Researcher: An arginine on one of the target's strands, with valines nearby, is the most distinctive residue of this site. The target is a carboxypeptidase regulatory-like domain-containing protein from a Gammaproteobacteria bacterium, possibly just one domain of it, and the binder is a nanobody.

Target: MFKRFLLIISLISIPSYAQELTSDITGTVSNTAGNNVSNARVVLTYEPTNSETVRVTGANGRFSFGGLKPGGPYTVSVSSADFNSEEVSNVNLVVGDTTRLNFILGSIDEVLLLLREQNV

Starting nanobody: QVQLVQSGGGLVQAGGSLRLSCAASVRVSSLHAIGWYRQAPGKQRELVADIFRKVGPVYADSGKGRFTISRDNAKNTVYLQMNRLKPEDTAVYYCHADLTKNIGDNAWGQGTQVTVSS

Structure prediction before any mutation:
Amino acid sequence: MFKRFLLIISLISIPSYAQELTSDITGTVSNTAGNNVSNARVVLTYEPTNSETVRVTGANGRFSFGGLKPGGPYTVSVSSADFNSEEVSNVNLVVGDTTRLNFILGSIDEVLLLLREQNV
Amino acid sequence: QVQLVQSGGGLVQAGGSLRLSCAASVRVSSLHAIGWYRQAPGKQRELVADIFRKVGPVYADSGKGRFTISRDNAKNTVYLQMNRLKPEDTAVYYCHADLTKNIGDNAWGQGTQVTVSS
């Protein structure tokens, strides 16, 4: 009784619990030659409110959206000056998880979500 | 069809400033996004800055902190203010607009040469 109460009391003072109630989307933008696509615009839309967030890829071709509302549906669209654009719709996020989306630009067959990855 | 007419640009010494202008044939406030790309010799065309209707300005790393994109809705014109220019900023600069969220529904300006001498 006495040692368990002391541990519980000391943990109550930490207000960090809200961060585990969100979801993330991460991923890459590459071309059909396998090279990273820098300076691609990645637009995330939360469809229920039609709200948008934008990222621009750097030299590594990576993008990340953190602190997202779980559920959806979300749409992720990628555009670039020199390659075909791509879009993935009906993305539904699980609380506490990271959804990984990898885009390959310049292919007419690129409609598919390549990977989903769980993050603890 | 949406037309984008560019002006500004030219030759400037390193450390100098230029302002590029892009006038649209439609209300710029109705476009999903409007902004600027550039293409240096032997390089791919790359984003410089964009204004998304719902998000506002976004910037690529290359001009971050030196370039400012702005919009004048009354003149249907978007501006790129380029400060502290470097020789590596030498490129043809293109205005680009997304008319809607739909992929492929876009327009390009004619291009404006910017040359920064050292």

How do they meet?

Modeller: Every structure and outcome here is a computed prediction, untested by experiment. Numbering runs sequentially along each chain, without an antibody scheme. The arginine is the target's Arg41, and it forms salt bridges with the nanobody's Asp50 and Asp98. CDR2 lies across the target's Val43, Glu52 and Val54, while CDR3 and several framework residues also make contact. Each design is compared with the baseline, the best so far.

Researcher: What happens with arginine in place of Asp50, the CDR2 partner of the target's Arg41?

Modeller: That design is expected to be a much weaker binder, and it has no reliable docked arrangement. The likely reason is that an attraction between opposite charges becomes a repulsion between two arginines.

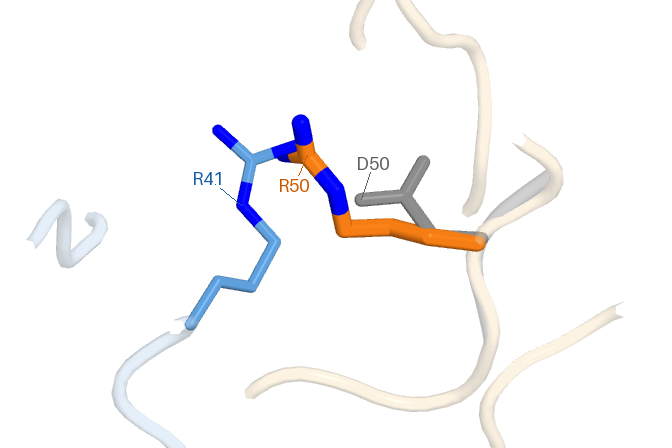
Arginine in place of Asp50, overlaid on the baseline pose by the target's Arg41, with the old side chain gray, the new one orange and target residues blue. The close-ups each come from a single predicted structure, whose polar contacts are dashed; the description keeps to bonds found in a majority of the models.

Researcher: How about serine in place of Gly104 together with glutamate in place of Asn106? Neither CDR3 residue touches the target consistently.

Modeller: The pair is favored by the calculation and becomes the baseline. The new residues make no lasting contact either. Elsewhere, the binder's Val58 reaches the target's Val56 and its Lys101 pairs with the target's Glu52, while its Tyr37 loses a hydrogen bond to Arg41. The effect may come through loop shape, and neither mutation can be credited separately.

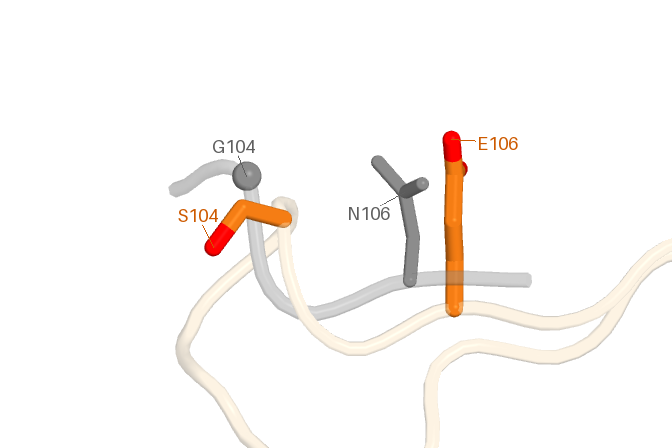
Serine in place of Gly104 and glutamate in place of Asn106, with no target residue near enough to draw.

Researcher: Val55 in CDR2 rests against the target's Glu52 and Val54. What does lysine in place of it do?

Modeller: The nanobody is predicted to bind far more weakly, with no dependable pose. Although a glutamate is nearby, a long, charged side chain probably cannot reproduce valine's compact, nonpolar fit.

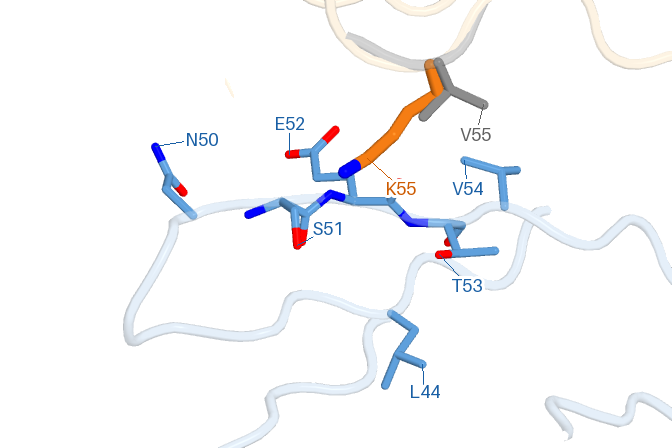
Lysine in place of Val55, overlaid on the baseline pose near the target's Glu52, Thr53 and Val54.

Researcher: Take asparagine in place of Asp50 with phenylalanine in place of Tyr59. The aspartate pairs with the target's Arg41, and the CDR2 tyrosine only grazes its Val56.

Modeller: The calculation strongly disfavors this combination and leaves the binding mode uncertain. Asparagine keeps the shape of aspartate without the charge, so a lost salt bridge is a plausible cause, but the missing tyrosine hydroxyl could also contribute.

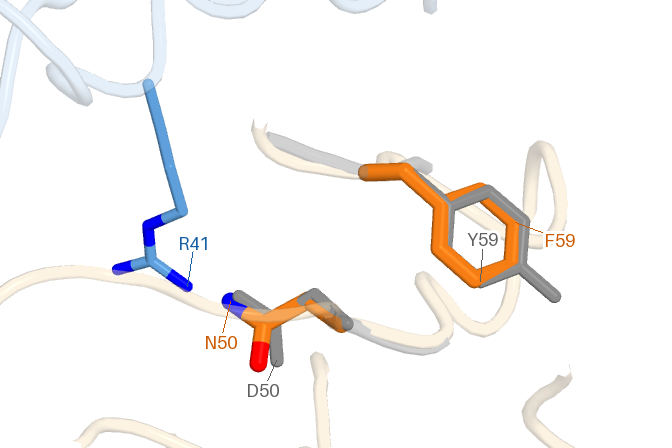
Asparagine in place of Asp50 and phenylalanine in place of Tyr59, overlaid on the baseline pose with the target's Arg41.

Researcher: And asparagine in place of Tyr59 alone, given that light touch on the target's Val56?

Modeller: Much weaker binding is predicted, and no convincing pose emerges. So small a contact does not explain it. The tyrosine may support the nanobody's own structure around CDR2.

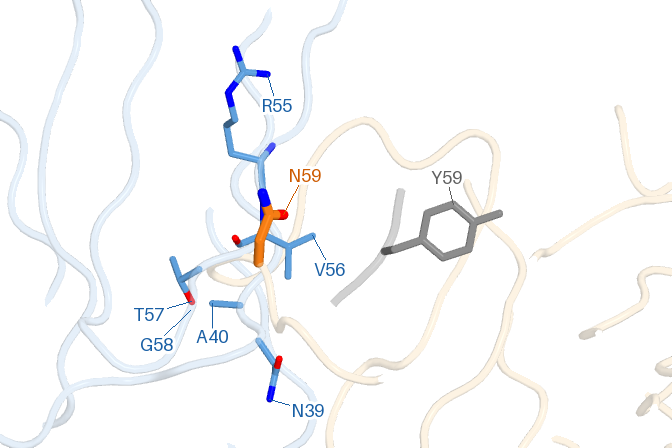
Asparagine in place of Tyr59, overlaid on the baseline pose near the target's Asn39, Val56 and Gly58.

Researcher: In the baseline, Ile103 of CDR3 lies against the target's Ser79 and Ser85. What about phenylalanine in place of it?

Modeller: This design is predicted to bind much more tightly and is the new baseline. The ring contacts the target's Arg41, Val43, Ser77, Val78 and Ser79. The binder's Tyr37 regains its hydrogen bond to Arg41, and its Lys101 switches from the target's Glu52 to Glu47. A broad, flat ring probably covers this surface better than isoleucine, and aromatic faces sit well against arginine.

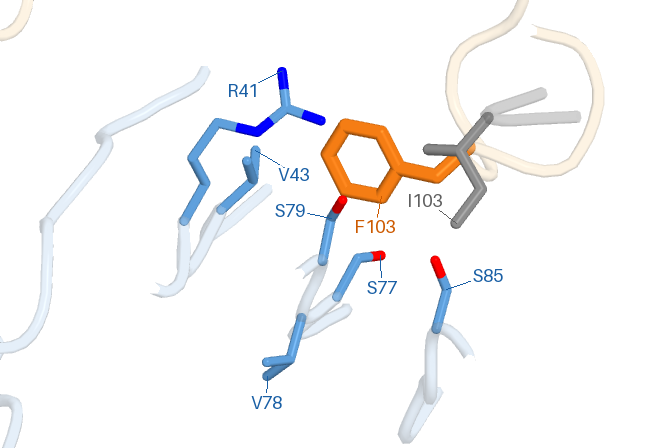
Phenylalanine in place of Ile103, with the target's Arg41, Val43, Ser77, Val78, Ser79 and Ser85.

Researcher: His32 in CDR1 now hydrogen-bonds to the target's Glu52. How does tyrosine in place of it fare?

Modeller: It is expected to be a stronger binder, so the baseline takes on this mutation too. Tyrosine keeps the hydrogen bond and also leans against Glu52, which may account for the gain. The binder's Lys101 returns from Glu47 to Glu52 and hydrogen-bonds to the target's Thr45, while Phe103 lets go of the target's Ser77 and Val78.

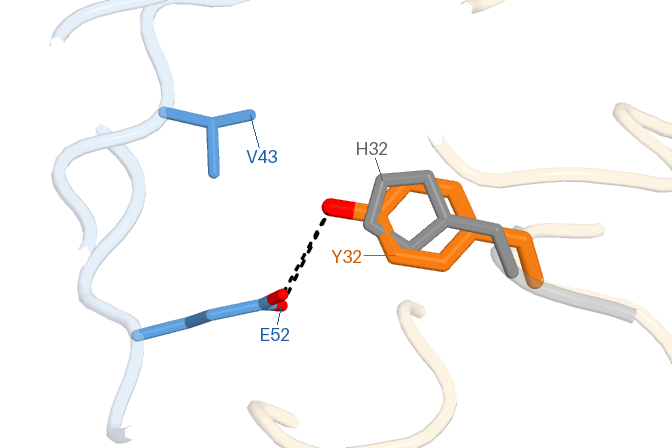
Tyrosine in place of His32, beside the target's Val43 and Glu52.

Researcher: Suppose we have leucine in place of Tyr32 and glutamate in place of Lys101. Both original residues engage the target's Glu52, and the lysine also bonds to its Thr45.

Modeller: Together they are heavily disfavored by the calculation, and the complex has no trustworthy pose. Leucine's side chain cannot hydrogen-bond, and glutamate would bring a like charge toward Glu52. Either could be responsible.

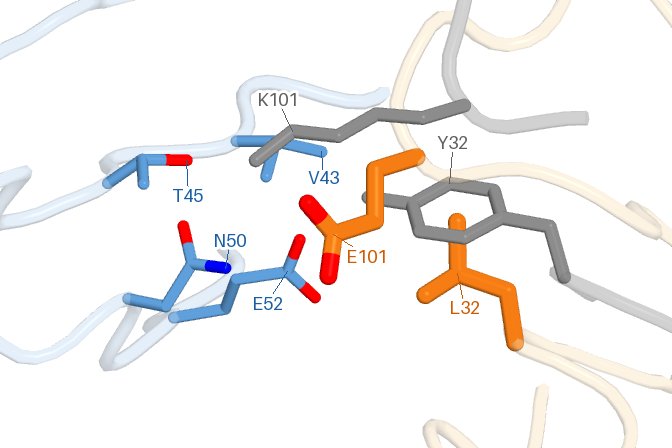
Leucine in place of Tyr32 and glutamate in place of Lys101, near the target's Val43, Thr45, Asn50 and Glu52.

Researcher: Asp98 in CDR3 has a salt bridge to the target's Arg41. What follows from asparagine in place of it?

Modeller: The design is predicted to bind more weakly. Asparagine still hydrogen-bonds to Arg41, but the binder's Phe103 loses touch with that arginine and picks up the target's Ser77. A neutral hydrogen bond seems to be only a partial substitute for the charge pair.

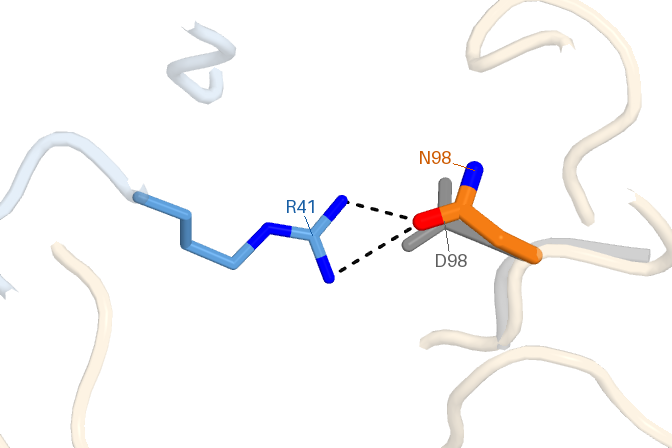
Asparagine in place of Asp98, beside the target's Arg41.

Researcher: What about histidine in place of Phe52, the CDR2 residue covering the target's Arg41, Val43 and Val54?

Modeller: A much weaker binder is expected. Histidine stays against Arg41 and Val54, even adding a hydrogen bond to the arginine, but it no longer reaches Val43. The binder's Val58 also loses the target's Val56, and its Phe103 loses Arg41. A smaller, polar ring probably covers the valines too poorly for the extra bond to compensate.

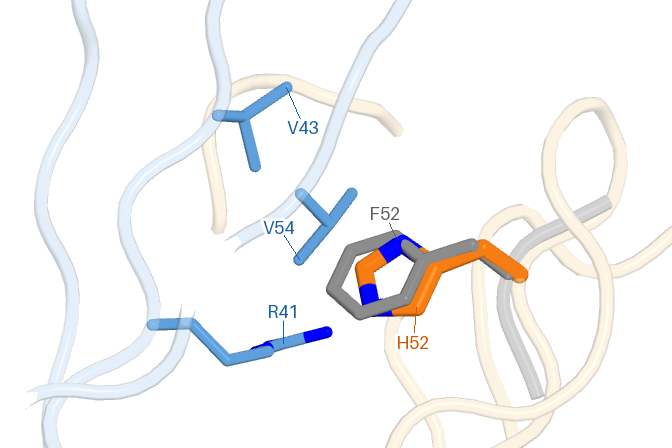
Histidine in place of Phe52, with the target's Arg41, Val43 and Val54.

Researcher: Val58 in CDR2 touches the target's Val54 and Val56. How does methionine in place of it compare?

Modeller: The calculation disfavors it by a wide margin. Methionine keeps the contact with Val54 but loses Val56. Both side chains are nonpolar, so shape is the likelier issue, with a short, branched one fitting against both valines better than a long, flexible one.

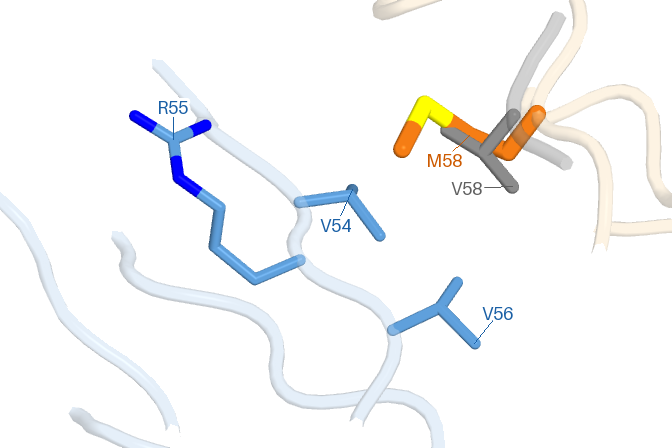
Methionine in place of Val58, near the target's Val54, Arg55 and Val56.

Researcher: Back at Val55, which lies against the target's Glu52 and Val54, what does histidine in place of it give?

Modeller: Predicted binding is weaker, though the drop is smaller than with lysine. Histidine touches the target's Thr53 and Val54 and hydrogen-bonds to the backbone of Val54, but leaves Glu52. Both replacements are larger and more polar than valine, which suggests that this spot suits a small hydrophobic residue.

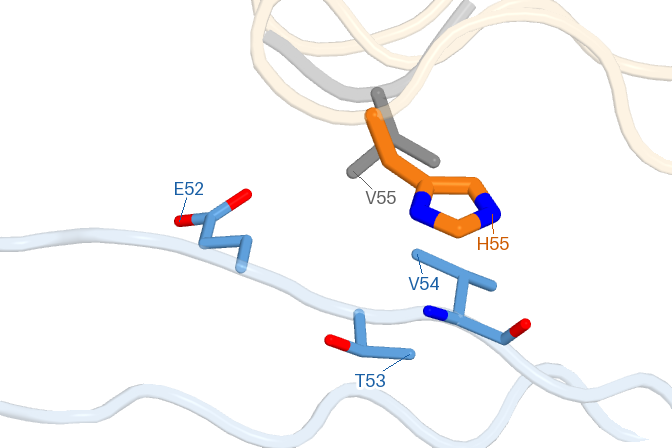
Histidine in place of Val55, with the target's Glu52, Thr53 and Val54.

Researcher: Phe103 in the baseline contacts the target's Arg41, Ser79 and Ser85. What if there is histidine in place of it?

Modeller: Then the nanobody is expected to be a far weaker binder. Histidine hydrogen-bonds to Arg41 and Ser79, but packs only against Ser79. Polar groups must shed water to form such bonds, so they may repay less than burying a nonpolar ring does.

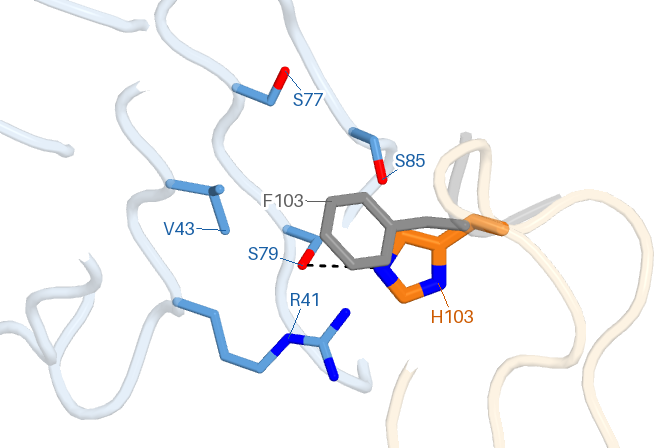
Histidine in place of Phe103, among the target's Arg41, Val43, Ser77, Ser79 and Ser85.

Researcher: And leucine in place of Phe52, whose ring spans the target's Arg41, Val43 and Val54?

Modeller: That mutation is strongly disfavored by the calculation. Leucine touches only Arg41. The binder's Leu47 also loses that arginine and its Val58 loses the target's Val56, although its Trp108 gains the target's Ala81. Taken with the histidine result, this suggests the position needs both the breadth and the nonpolar character of phenylalanine.

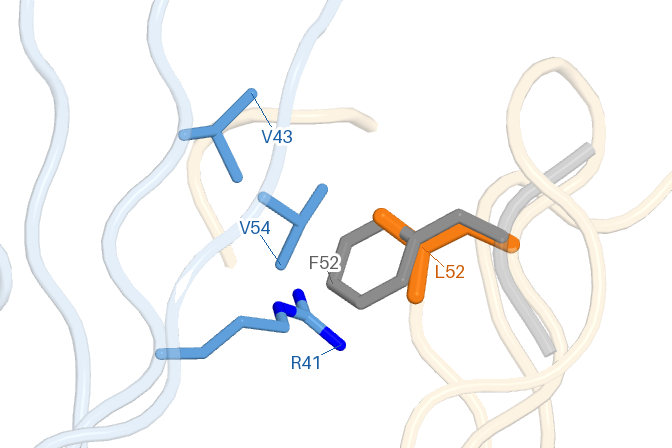
Leucine in place of Phe52, with the target's Arg41, Val43 and Val54.

Researcher: Lys54 in CDR2 hydrogen-bonds to the backbone of the target's Asn50. What is the effect of glycine in place of it?

Modeller: The design is predicted to bind much more weakly. Glycine makes no persistent contact with the target. Losing the hydrogen bond probably matters, and glycine may also make the loop more flexible and costlier to hold in position.

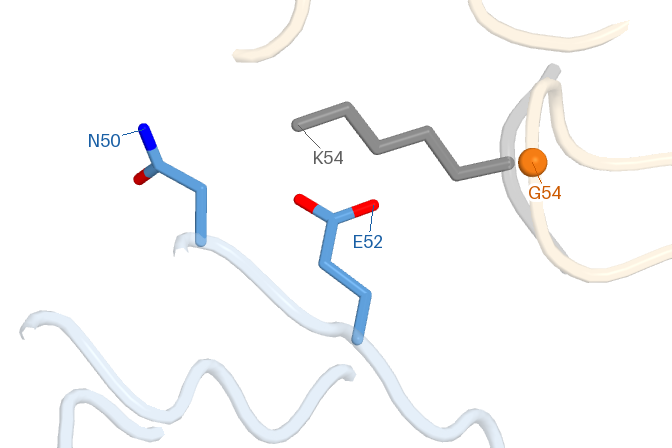
Glycine in place of Lys54, near the target's Asn50 and Glu52.

Researcher: Consider tyrosine in place of Asp98, at its salt bridge with the target's Arg41.

Modeller: The expected binding is far weaker, with no well-defined pose. Tyrosine removes the charge, as asparagine does, and probably also crowds the space around the arginine, which could explain the larger penalty.

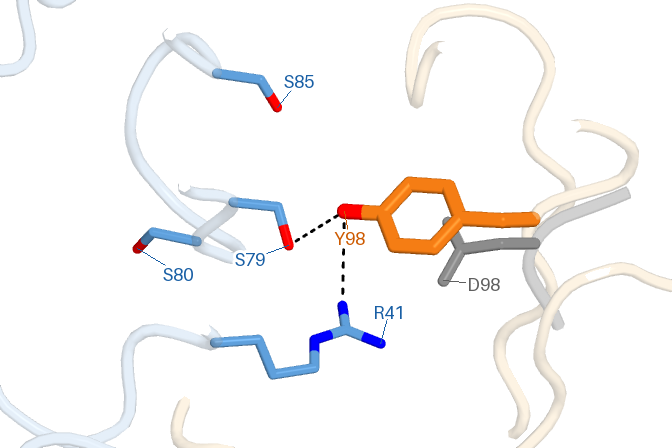
Tyrosine in place of Asp98, near the target's Arg41, Ser79, Ser80 and Ser85.

Researcher: What about serine in place of Tyr32, which both leans on and hydrogen-bonds to the target's Glu52?

Modeller: It comes out as a much weaker predicted binder. Serine holds no regular contact with the target, and a new backbone hydrogen bond from the binder's Asn102 to the target's Ser85 does not make up for that. Serine has a hydroxyl too, but apparently lacks the length to deliver it to Glu52.

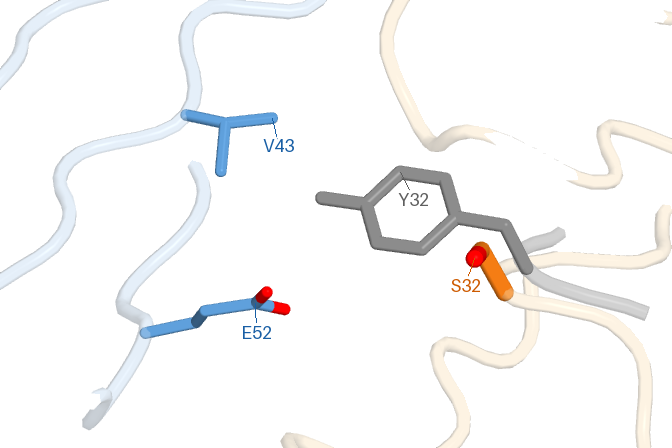
Serine in place of Tyr32, near the target's Val43 and Glu52.

Researcher: How does aspartate in place of Phe103 do, where the ring meets the target's Arg41, Ser79 and Ser85?

Modeller: It is sharply disfavored by the calculation. Aspartate only hydrogen-bonds to Ser85 and forms no salt bridge with Arg41. As with histidine, a polar contact seems a poor exchange for the surface that phenylalanine covers.

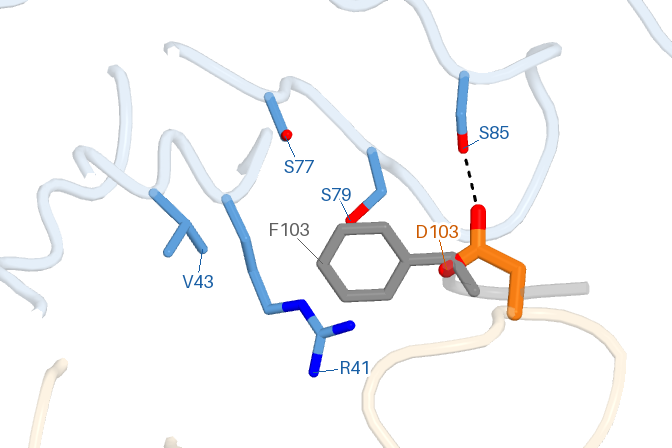
Aspartate in place of Phe103, among the target's Arg41, Val43, Ser77, Ser79 and Ser85.

Researcher: And glutamate in place of Tyr32, given the tyrosine's packing and hydrogen bond with the target's Glu52?

Modeller: This design is predicted to bind far more weakly, and its placement on the target is uncertain. It swaps a hydrogen-bond donor for a negative charge that probably repels Glu52.

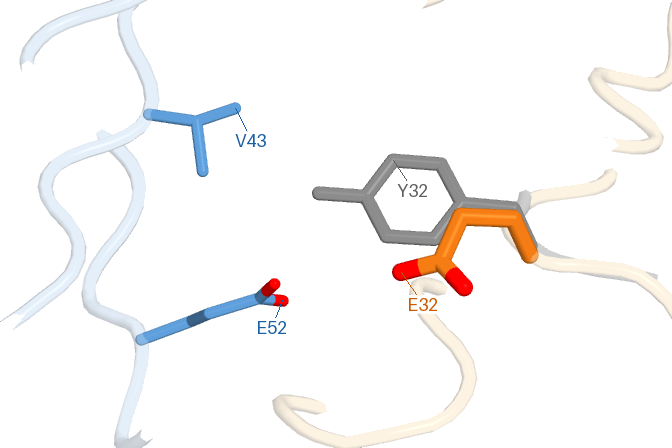
Glutamate in place of Tyr32, near the target's Val43 and Glu52.

Researcher: Which design is best overall?

Modeller: The baseline carrying tyrosine in place of His32, phenylalanine in place of Ile103, serine in place of Gly104 and glutamate in place of Asn106. It is predicted to bind much more tightly than the starting nanobody, and its interface is modelled with confidence.

Final nanobody: QVQLVQSGGGLVQAGGSLRLSCAASVRVSSLYAIGWYRQAPGKQRELVADIFRKVGPVYADSGKGRFTISRDNAKNTVYLQMNRLKPEDTAVYYCHADLTKNFSDEAWGQGTQVTVSS

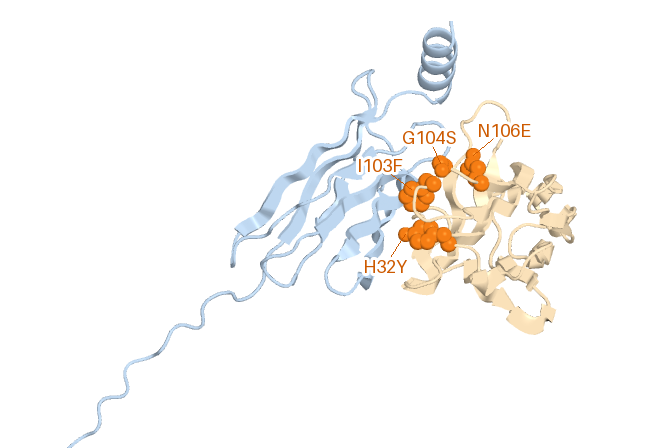
The whole final complex, with the target pale blue, the binder pale orange and the side chains that differ from the start as orange spheres.

Researcher: So what does this target want from a binder?

Modeller: The predictions favor surrounding the target's Arg41 with short acidic side chains, the binder's Asp50 and Asp98, and nonpolar aromatic rings, its Phe52 and Phe103. The target's Val43, Val54 and Val56 are best covered by Phe52 and the binder's compact Val55 and Val58. Around the target's Glu52 and Asn50, the preference is for hydrogen-bond donors with enough reach, supplied by the binder's Tyr32, Lys101 and Lys54. The binder's Tyr59 is best kept despite its slight contact.

The predictions argue against removing or reversing the charges facing Arg41, placing an acid next to Glu52, enlarging the binder's Val55 or Val58, and trading either phenylalanine for something smaller or more polar, even when that adds a hydrogen bond.